Client: The target is the chaperone NapD from Desulfobulbaceae.

Its sequence is: MPIGGAVIAIRPADMETATTQLLALAGVEIHGADQRGNIVAVLETQTCDEMERLLTAINECPLVLHAGLTYLNMEDQLADTVNTRTRPTGEDGAGV

The starting minibinder is: MDFSDMTPEEFAERFGEMMERAVEENARRKAASSEDESGSLTERLRRKLETLYETFFIMFQYYKNSGSSGDANFIAREMIKATERFLRA

Folding the sequences together gives this model.
């Protein structure tokens, strides 16, 4: 059962609306944000394929500028460790 | 509390230990409530807290390395609040 840490970039003015829409997605927990519209979320899915689909769905939300995994825990499912800090492609919100 | 002078390494040491203690305390409370499956729930809780911490830590590290001490302090305080809310749930 993969558990991922995600940073989801939105415009600060959209915070309440975007949060409501993101919480409607199964497997998304929102735990905080910075002052620049970067939301901290924990994603939990049954499979890695579901994790990829969830991240895609998040990125397809109209209010989401960028979203990406910052941490991925797959200890239940992986013979190989995928313990890399994968930067989100659009990194602006993760402050790279 | 002000974290502007804390290095990312000091942050990791201090809050990583606090996270581990918080998980253990929460697991003991749930075991005391007679849930025999607390070991599996504790491991899931631990994995989520670790994930939450690592995500906040990456943001803290970024802001410290880019000289944005105000943003770094803000995200450290958010991490503490988020952990407290998570453990109360």
């Amino acid at each position: 059962m993969p558990i991922g840490g995600a940073v989801i970039a939105i415009r600060p003015a959209d915070m309440e609306t975007a949060t409501t829409q993101l919480l409607a997605l199964a497997g998304v927990e929102i735990h905080g944000a910075d002052q620049r519209g970067n939301i901290v979320a924990v994603l939990e899915t049954q499979t890695c394929d579901e994790m990829e689909r969830l991240l895609t769905a998040i990125n397809e939300c109209p209010l989401v500028l960028h979203a990406g995994l910052t941490y991925l825990n797959m200890e239940d499912q992986l013979a190989d460790t995928v313990n890399t800090r994968t930067r989100p492609t659009g990194e602006d919100g993760a402050g790279v | 509390m002000d974290f502007s002078d804390m290095t990312p390494e000091e942050f990791a040491e201090r809050f990583g230990e606090m996270m581990e203690r918080a998980v253990e305390e929460n697991a003991r409370r749930k075991a005391a409530s007679s849930e025999d499956e607390s070991g599996s729930l504790t491991e899931r809780l631990r994995r989520k807290l670790e994930t939450l911490y690592e995500t906040f830590f990456i943001m803290f590290q970024y802001y410290k390395n880019s000289g944005s001490s105000g943003d770094a302090n803000f995200i450290a305080r958010e991490m503490i609040k988020a952990t407290e809310r998570f453990l109360r749930a």

Consultant: All structures and changes in binding discussed here come from computer predictions, not laboratory measurements.

Client: What does D71→T + A82→S + F86→N do in the binder's third helix?

Consultant: It gives a poorer predicted binder than the start. Binder D71 loses its salt bridge to target R36. S82 hydrogen-bonds to target H31, but N86 only grazes that ring, where phenylalanine rested against it. The new bond apparently cannot offset the losses.

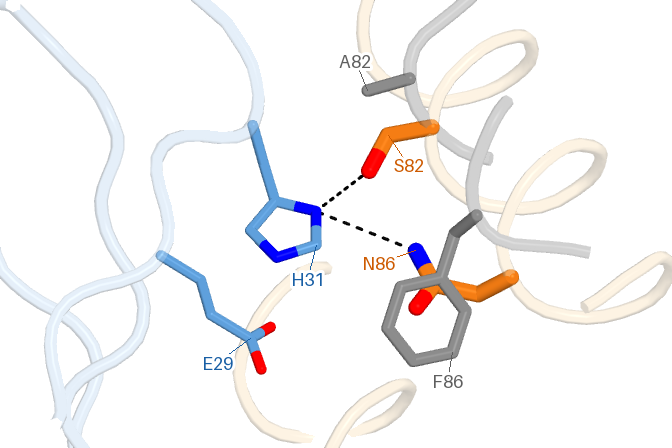
F86→N and A82→S near target E29 and H31, with old side chains gray, new ones orange and target residues blue. The close-ups each come from a single predicted structure, whose polar contacts are dashed; the text counts only contacts that most of the models share.

Client: And Q61→E + F74→I?

Consultant: Predicted binding is about the same. Binder position 61, in the second helix, has no lasting contact either way. I74 lies against target D34 and Q35 as phenylalanine did, so a ring seems unnecessary there.

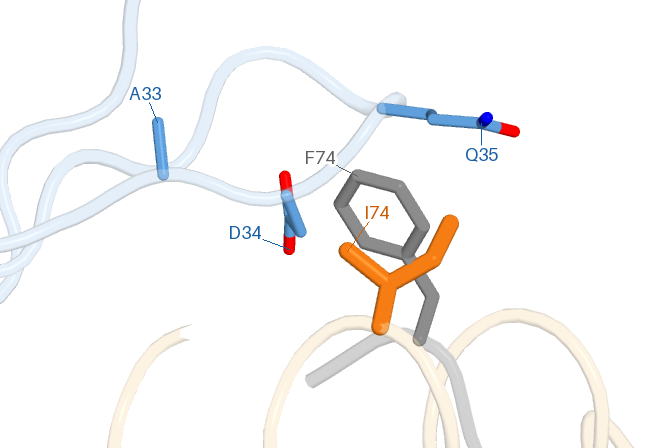
F74→I beside target A33, D34 and Q35.

Client: How about F74→H + R85→N?

Consultant: The modelled interaction is essentially unchanged. Binder H74 keeps the old contacts and adds a hydrogen bond to the backbone of target A33, while N85 gives up arginine's bond to the backbone of target H31. These may cancel, or both may matter little.

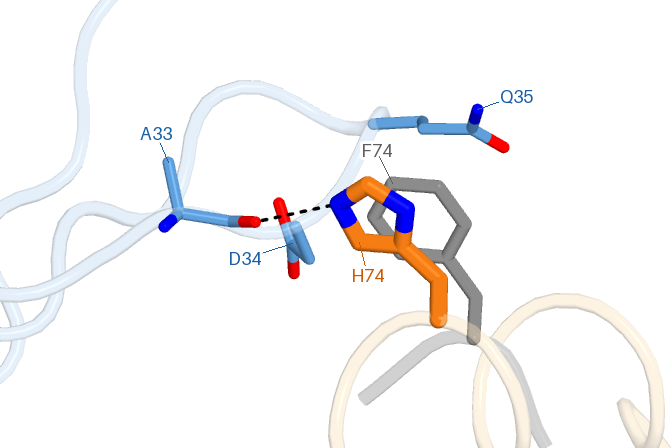
F74→H with target A33, D34 and Q35.

Client: What about L52→N + Y62→S + F74→W?

Consultant: This variant is neither a better nor a poorer predicted binder. In the second helix, N52 still meets target H31 and V42, perhaps because asparagine is near leucine in size, and position 62 stays off the target. Binder W74 also bonds to the target's A33 backbone, without evident benefit.

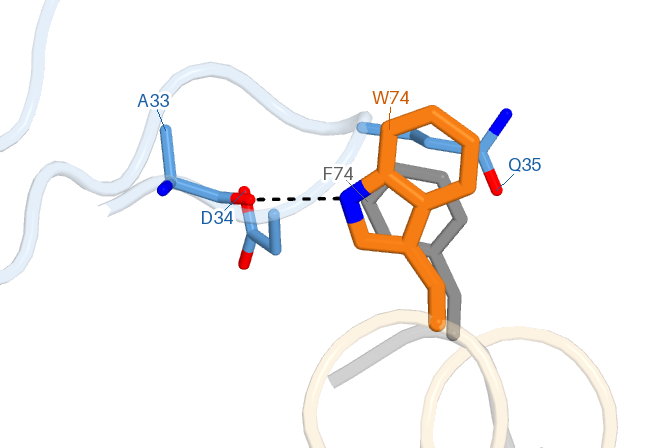
F74→W next to target A33, D34 and Q35.

Client: What follows from R46→K + I58→L?

Consultant: The modelled interaction holds level. Both replacements in the second helix are conservative: position 46 stays positive and without a firm partner, and leucine covers target T70 as isoleucine did.

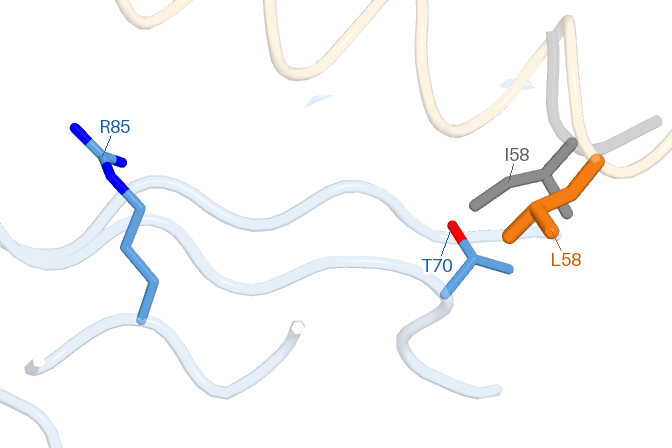
I58→L with target T70 and R85.

Client: And E43→R + E50→A, in the same helix?

Consultant: Predicted binding hardly shifts. Binder E43 sat near target E75, a like charge; arginine removes that pairing but finds no partner. A50 drops glutamate's hydrogen bond and contact with target Y71. Either both effects are minor or they balance.

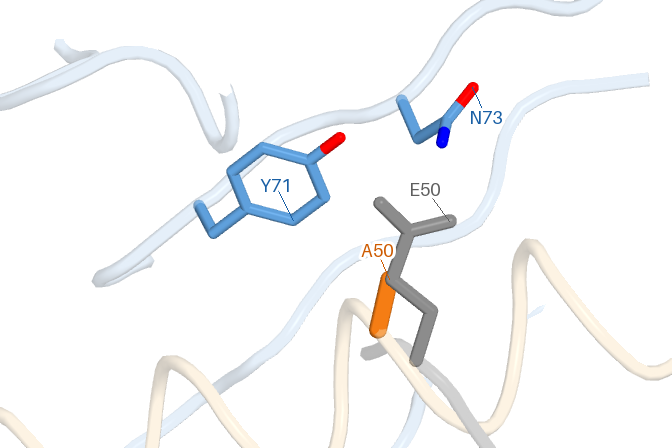
E50→A near target Y71 and N73.

Client: What happens with T55→V + F74→V?

Consultant: The modelled interaction gets stronger, and this variant replaces the start as the current lead. Binder T55 faced G5 and V40 on the target's strands and hydrogen-bonded to target T70. Valine loses the bond but keeps the shape, with a methyl for the hydroxyl, which plausibly suits this nonpolar patch. Binder V74 retains target Q35 but leaves D34. Neither replacement appears alone, so the credit stays shared.

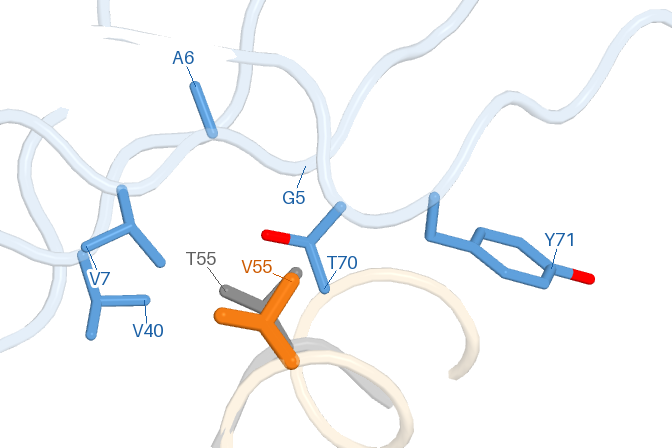
T55→V among target G5, V7, V40, T70 and Y71.

Client: On that design, what about R47→K + D71→G + V74→P?

Consultant: It is a much poorer predicted binder. Binder R47 hydrogen-bonded to the backbone of target M1 and to both backbone and side chain of N73. Lysine loses this network, though it stays against target I3 and pairs with D76. Binder G71 and P74 let go of target R36 and Q35, and both could destabilize the third helix.

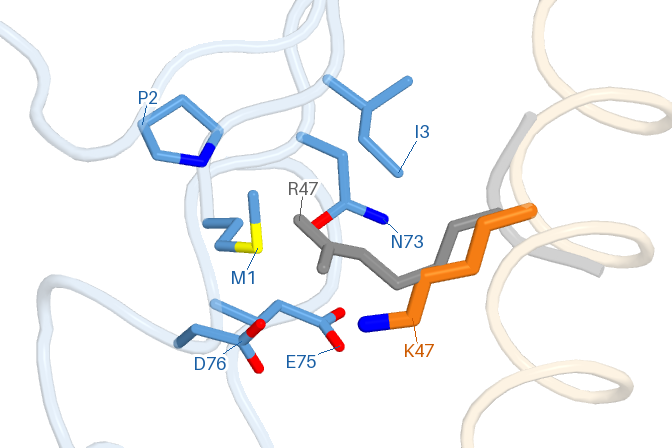
R47→K amid target M1, I3, N73, E75 and D76.

Client: How does L52→G + E78→I fare?

Consultant: The modelled interaction gets far weaker, with no reliable placement of the binder. In the current lead, L52 nestles against target H31 and V42, and E78, in the third helix, bonds to the target's A33 backbone. Isoleucine's side chain cannot make that bond. Since asparagine was tolerated at 52, glycine may hurt by leaving a hollow or loosening the helix.

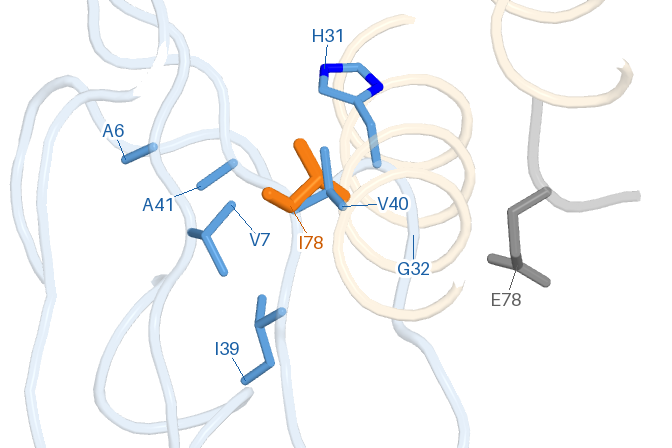
E78→I, overlaid on the earlier design's pose, near target V7, H31, G32 and V40.

Client: What about F56→Y + Y63→F + D71→E?

Consultant: The result is a poorer predicted binder. Without its hydroxyl, binder position 63 loses hydrogen bonds to target D34 and N38. Binder E71 keeps the salt bridge to target R36 but brings its negative charge close to D34. These costs seem to outweigh a new bond from binder Y56, still against target V40, to the target's H31 backbone.

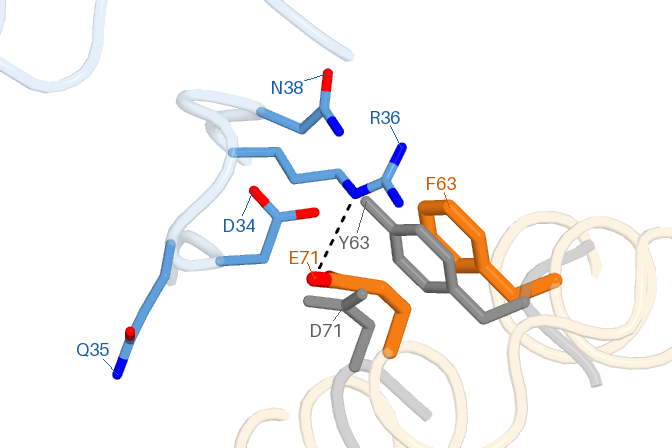
Y63→F and D71→E around target D34, Q35, R36 and N38.

Client: And R44→Y + R47→Y + Y63→K?

Consultant: Predicted binding weakens sharply, and the binder's position becomes too uncertain to read new contacts. The variant removes binder R44's salt bridge to target E44, R47's network with target M1 and N73, and Y63's ring beside target D34 and R36. Tyrosines probably substitute badly for arginines near so many acidic target residues.

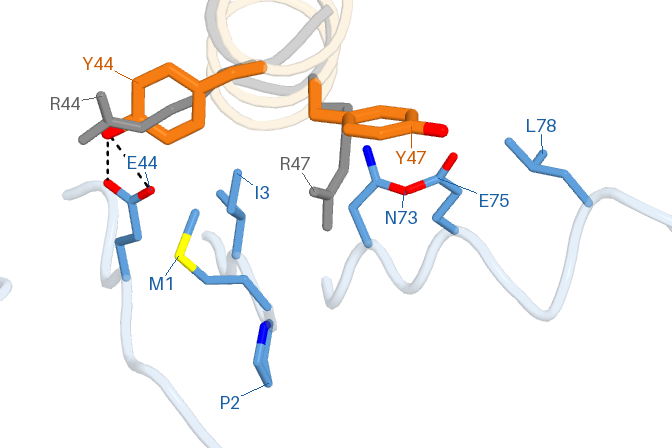
R44→Y and R47→Y with target M1, I3, E44, N73 and E75.

Client: What comes of E43→S + Y62→N + R88→N?

Consultant: This is a far better predicted binder and becomes the current lead. None of the new side chains holds on to the target, nor did binder Y62 or R88. Serine removes binder E43's likely repulsion from target E75, but arginine did so too in a variant with no gain. The contacts leave an improvement this large unexplained.

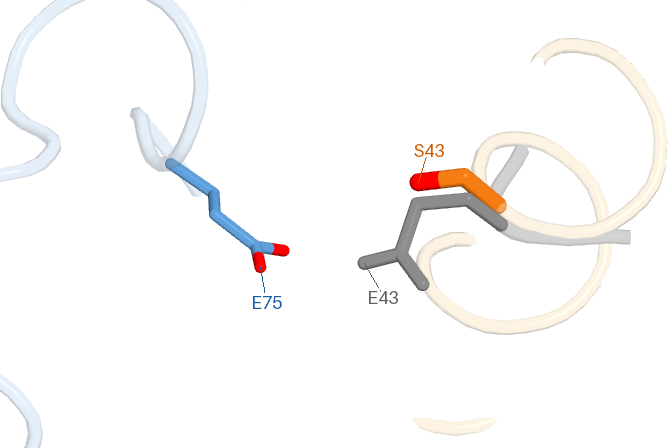
E43→S near target E75.

Client: From there, what does E54→Q + I58→N + V74→Y do?

Consultant: The modelled interaction gets much weaker. In the second helix, Q54 still meets target Y71 and N58 still meets T70, while binder Y74 reaches both D34 and Q35. Elsewhere, binder K48 and V55 lose some contacts as others appear. Losing the charge at 54 or the nonpolar surface at 58 could be responsible.

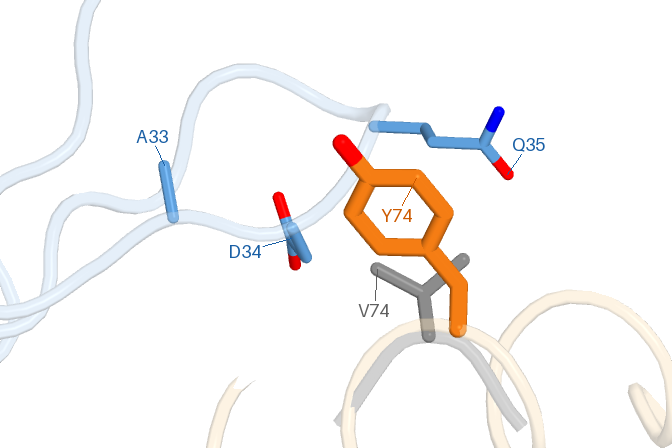
V74→Y alongside target A33, D34 and Q35.

Client: How about E50→D + E54→A + R85→Y?

Consultant: That makes a far poorer predicted binder. Binder E50 only brushed target N73, so aspartate gives up little, and A54 still touches target Y71. Binder Y85 rests against target H31 without arginine's backbone bond. Since an earlier variant lost that bond harmlessly, position 54 is a suspect.

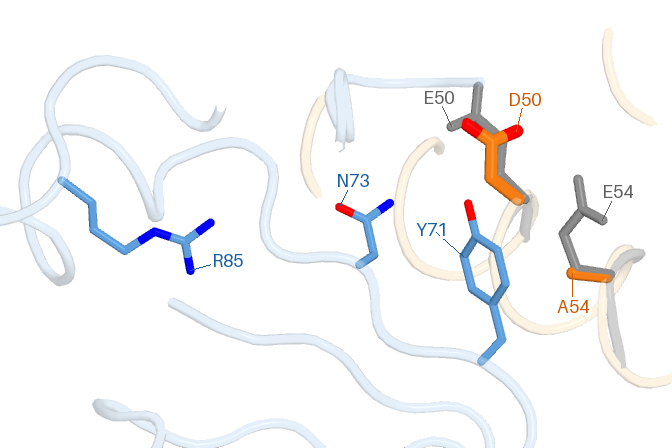
E54→A and E50→D with target Y71, N73 and R85.

Client: And E54→V + N62→Y + R85→K?

Consultant: Here the modelled interaction weakens greatly. Binder V54 keeps contact with target Y71, K85 leaves target H31, and the restored Y62 has no partner. Binder E54's charge may matter, though undoing one of the current lead's replacements clouds that inference.

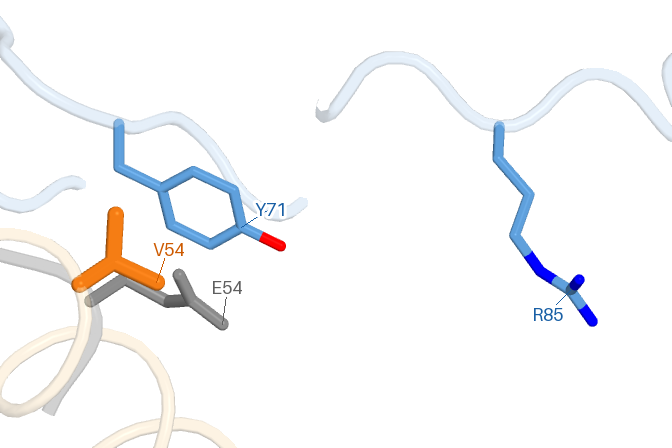
E54→V beside target Y71 and R85.

Client: What about F56→G + I58→V + E78→P?

Consultant: The variant is a much poorer predicted binder, with no trustworthy docked arrangement. Glycine removes the ring that met target V40, valine shortens the side chain facing target T70, and proline removes the bond to the target's A33 backbone. Glycine and proline may also disrupt both binding helices.

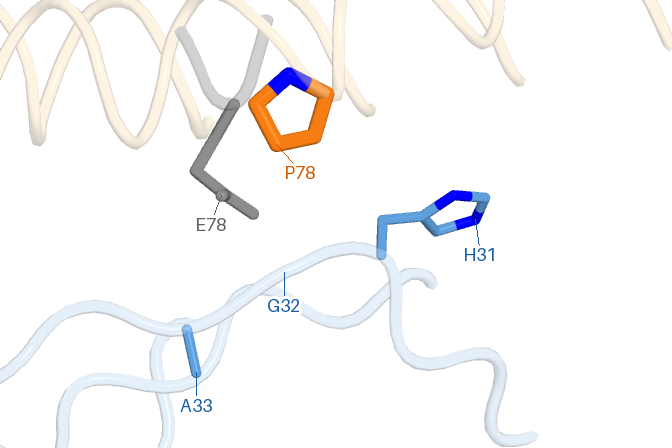
E78→P near target H31, G32 and A33.

Client: What does S40→A + R44→L + E54→Q do?

Consultant: The modelled interaction gets weaker. Binder position 40 stays clear of the target, and Q54 remains against target Y71. Binder L44 touches target I3 and E44 but cannot form arginine's salt bridge to the latter, so nonpolar contact may be an inadequate trade. The lost charge at 54 could also contribute.

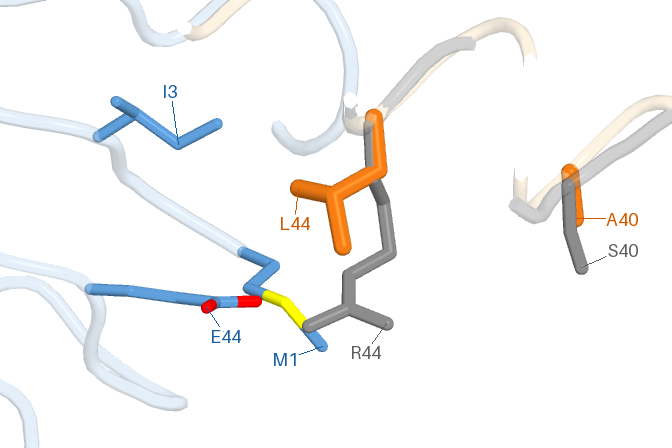
R44→L and S40→A with target M1, I3 and E44.

Client: Which design comes out best overall?

Consultant: The one carrying E43→S + T55→V + Y62→N + F74→V + R88→N. It is a far better predicted binder than the start, with a confidently modelled interface.

Its sequence is: MDFSDMTPEEFAERFGEMMERAVEENARRKAASSEDESGSLTSRLRRKLETLYEVFFIMFQNYKNSGSSGDANVIAREMIKATERFLNA

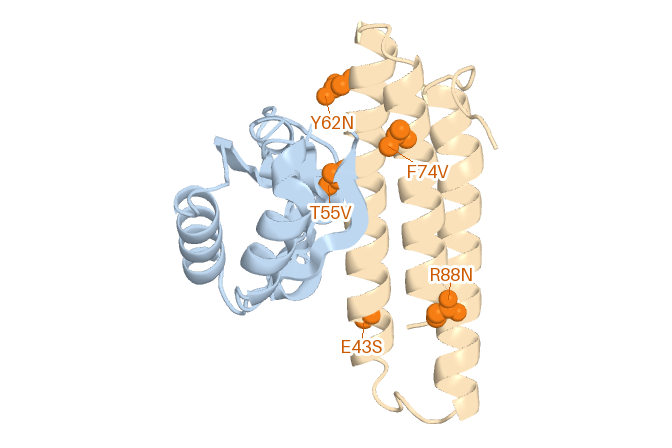
The whole final complex, with the target pale blue, the binder pale orange and side chains that differ from the start as orange spheres.

Client: So what does this target want from a binder?

Consultant: The predictions favor a helix laid across the target's strands, with a largely nonpolar middle: binder T51, L52, V55, F56, I58 and M59 cover target I3, G5, H31, V40, V42, T70 and Y71.

At one end they favor positive side chains. Binder R44 and K48 pair with target E44, K48 also with E29, and R46 and R47 with E75, while R47 also reaches D76 and bonds to M1 and N73. At the other end, binder Y63's hydroxyl bonds to target D34 and D71 pairs with R36. Binder E78 and R85 bond to the target backbone at A33 and H31.

They also favor keeping binder E54, since every variant replacing it is a poorer predicted binder, and small polar residues at 43, 62 and 88, for unclear reasons. Position 74 accepts several shapes. Avoid glycine or proline in the binding helices, and avoid giving up the arginines at 44 and 47. Because replacements always come in groups, each single-position preference remains an inference.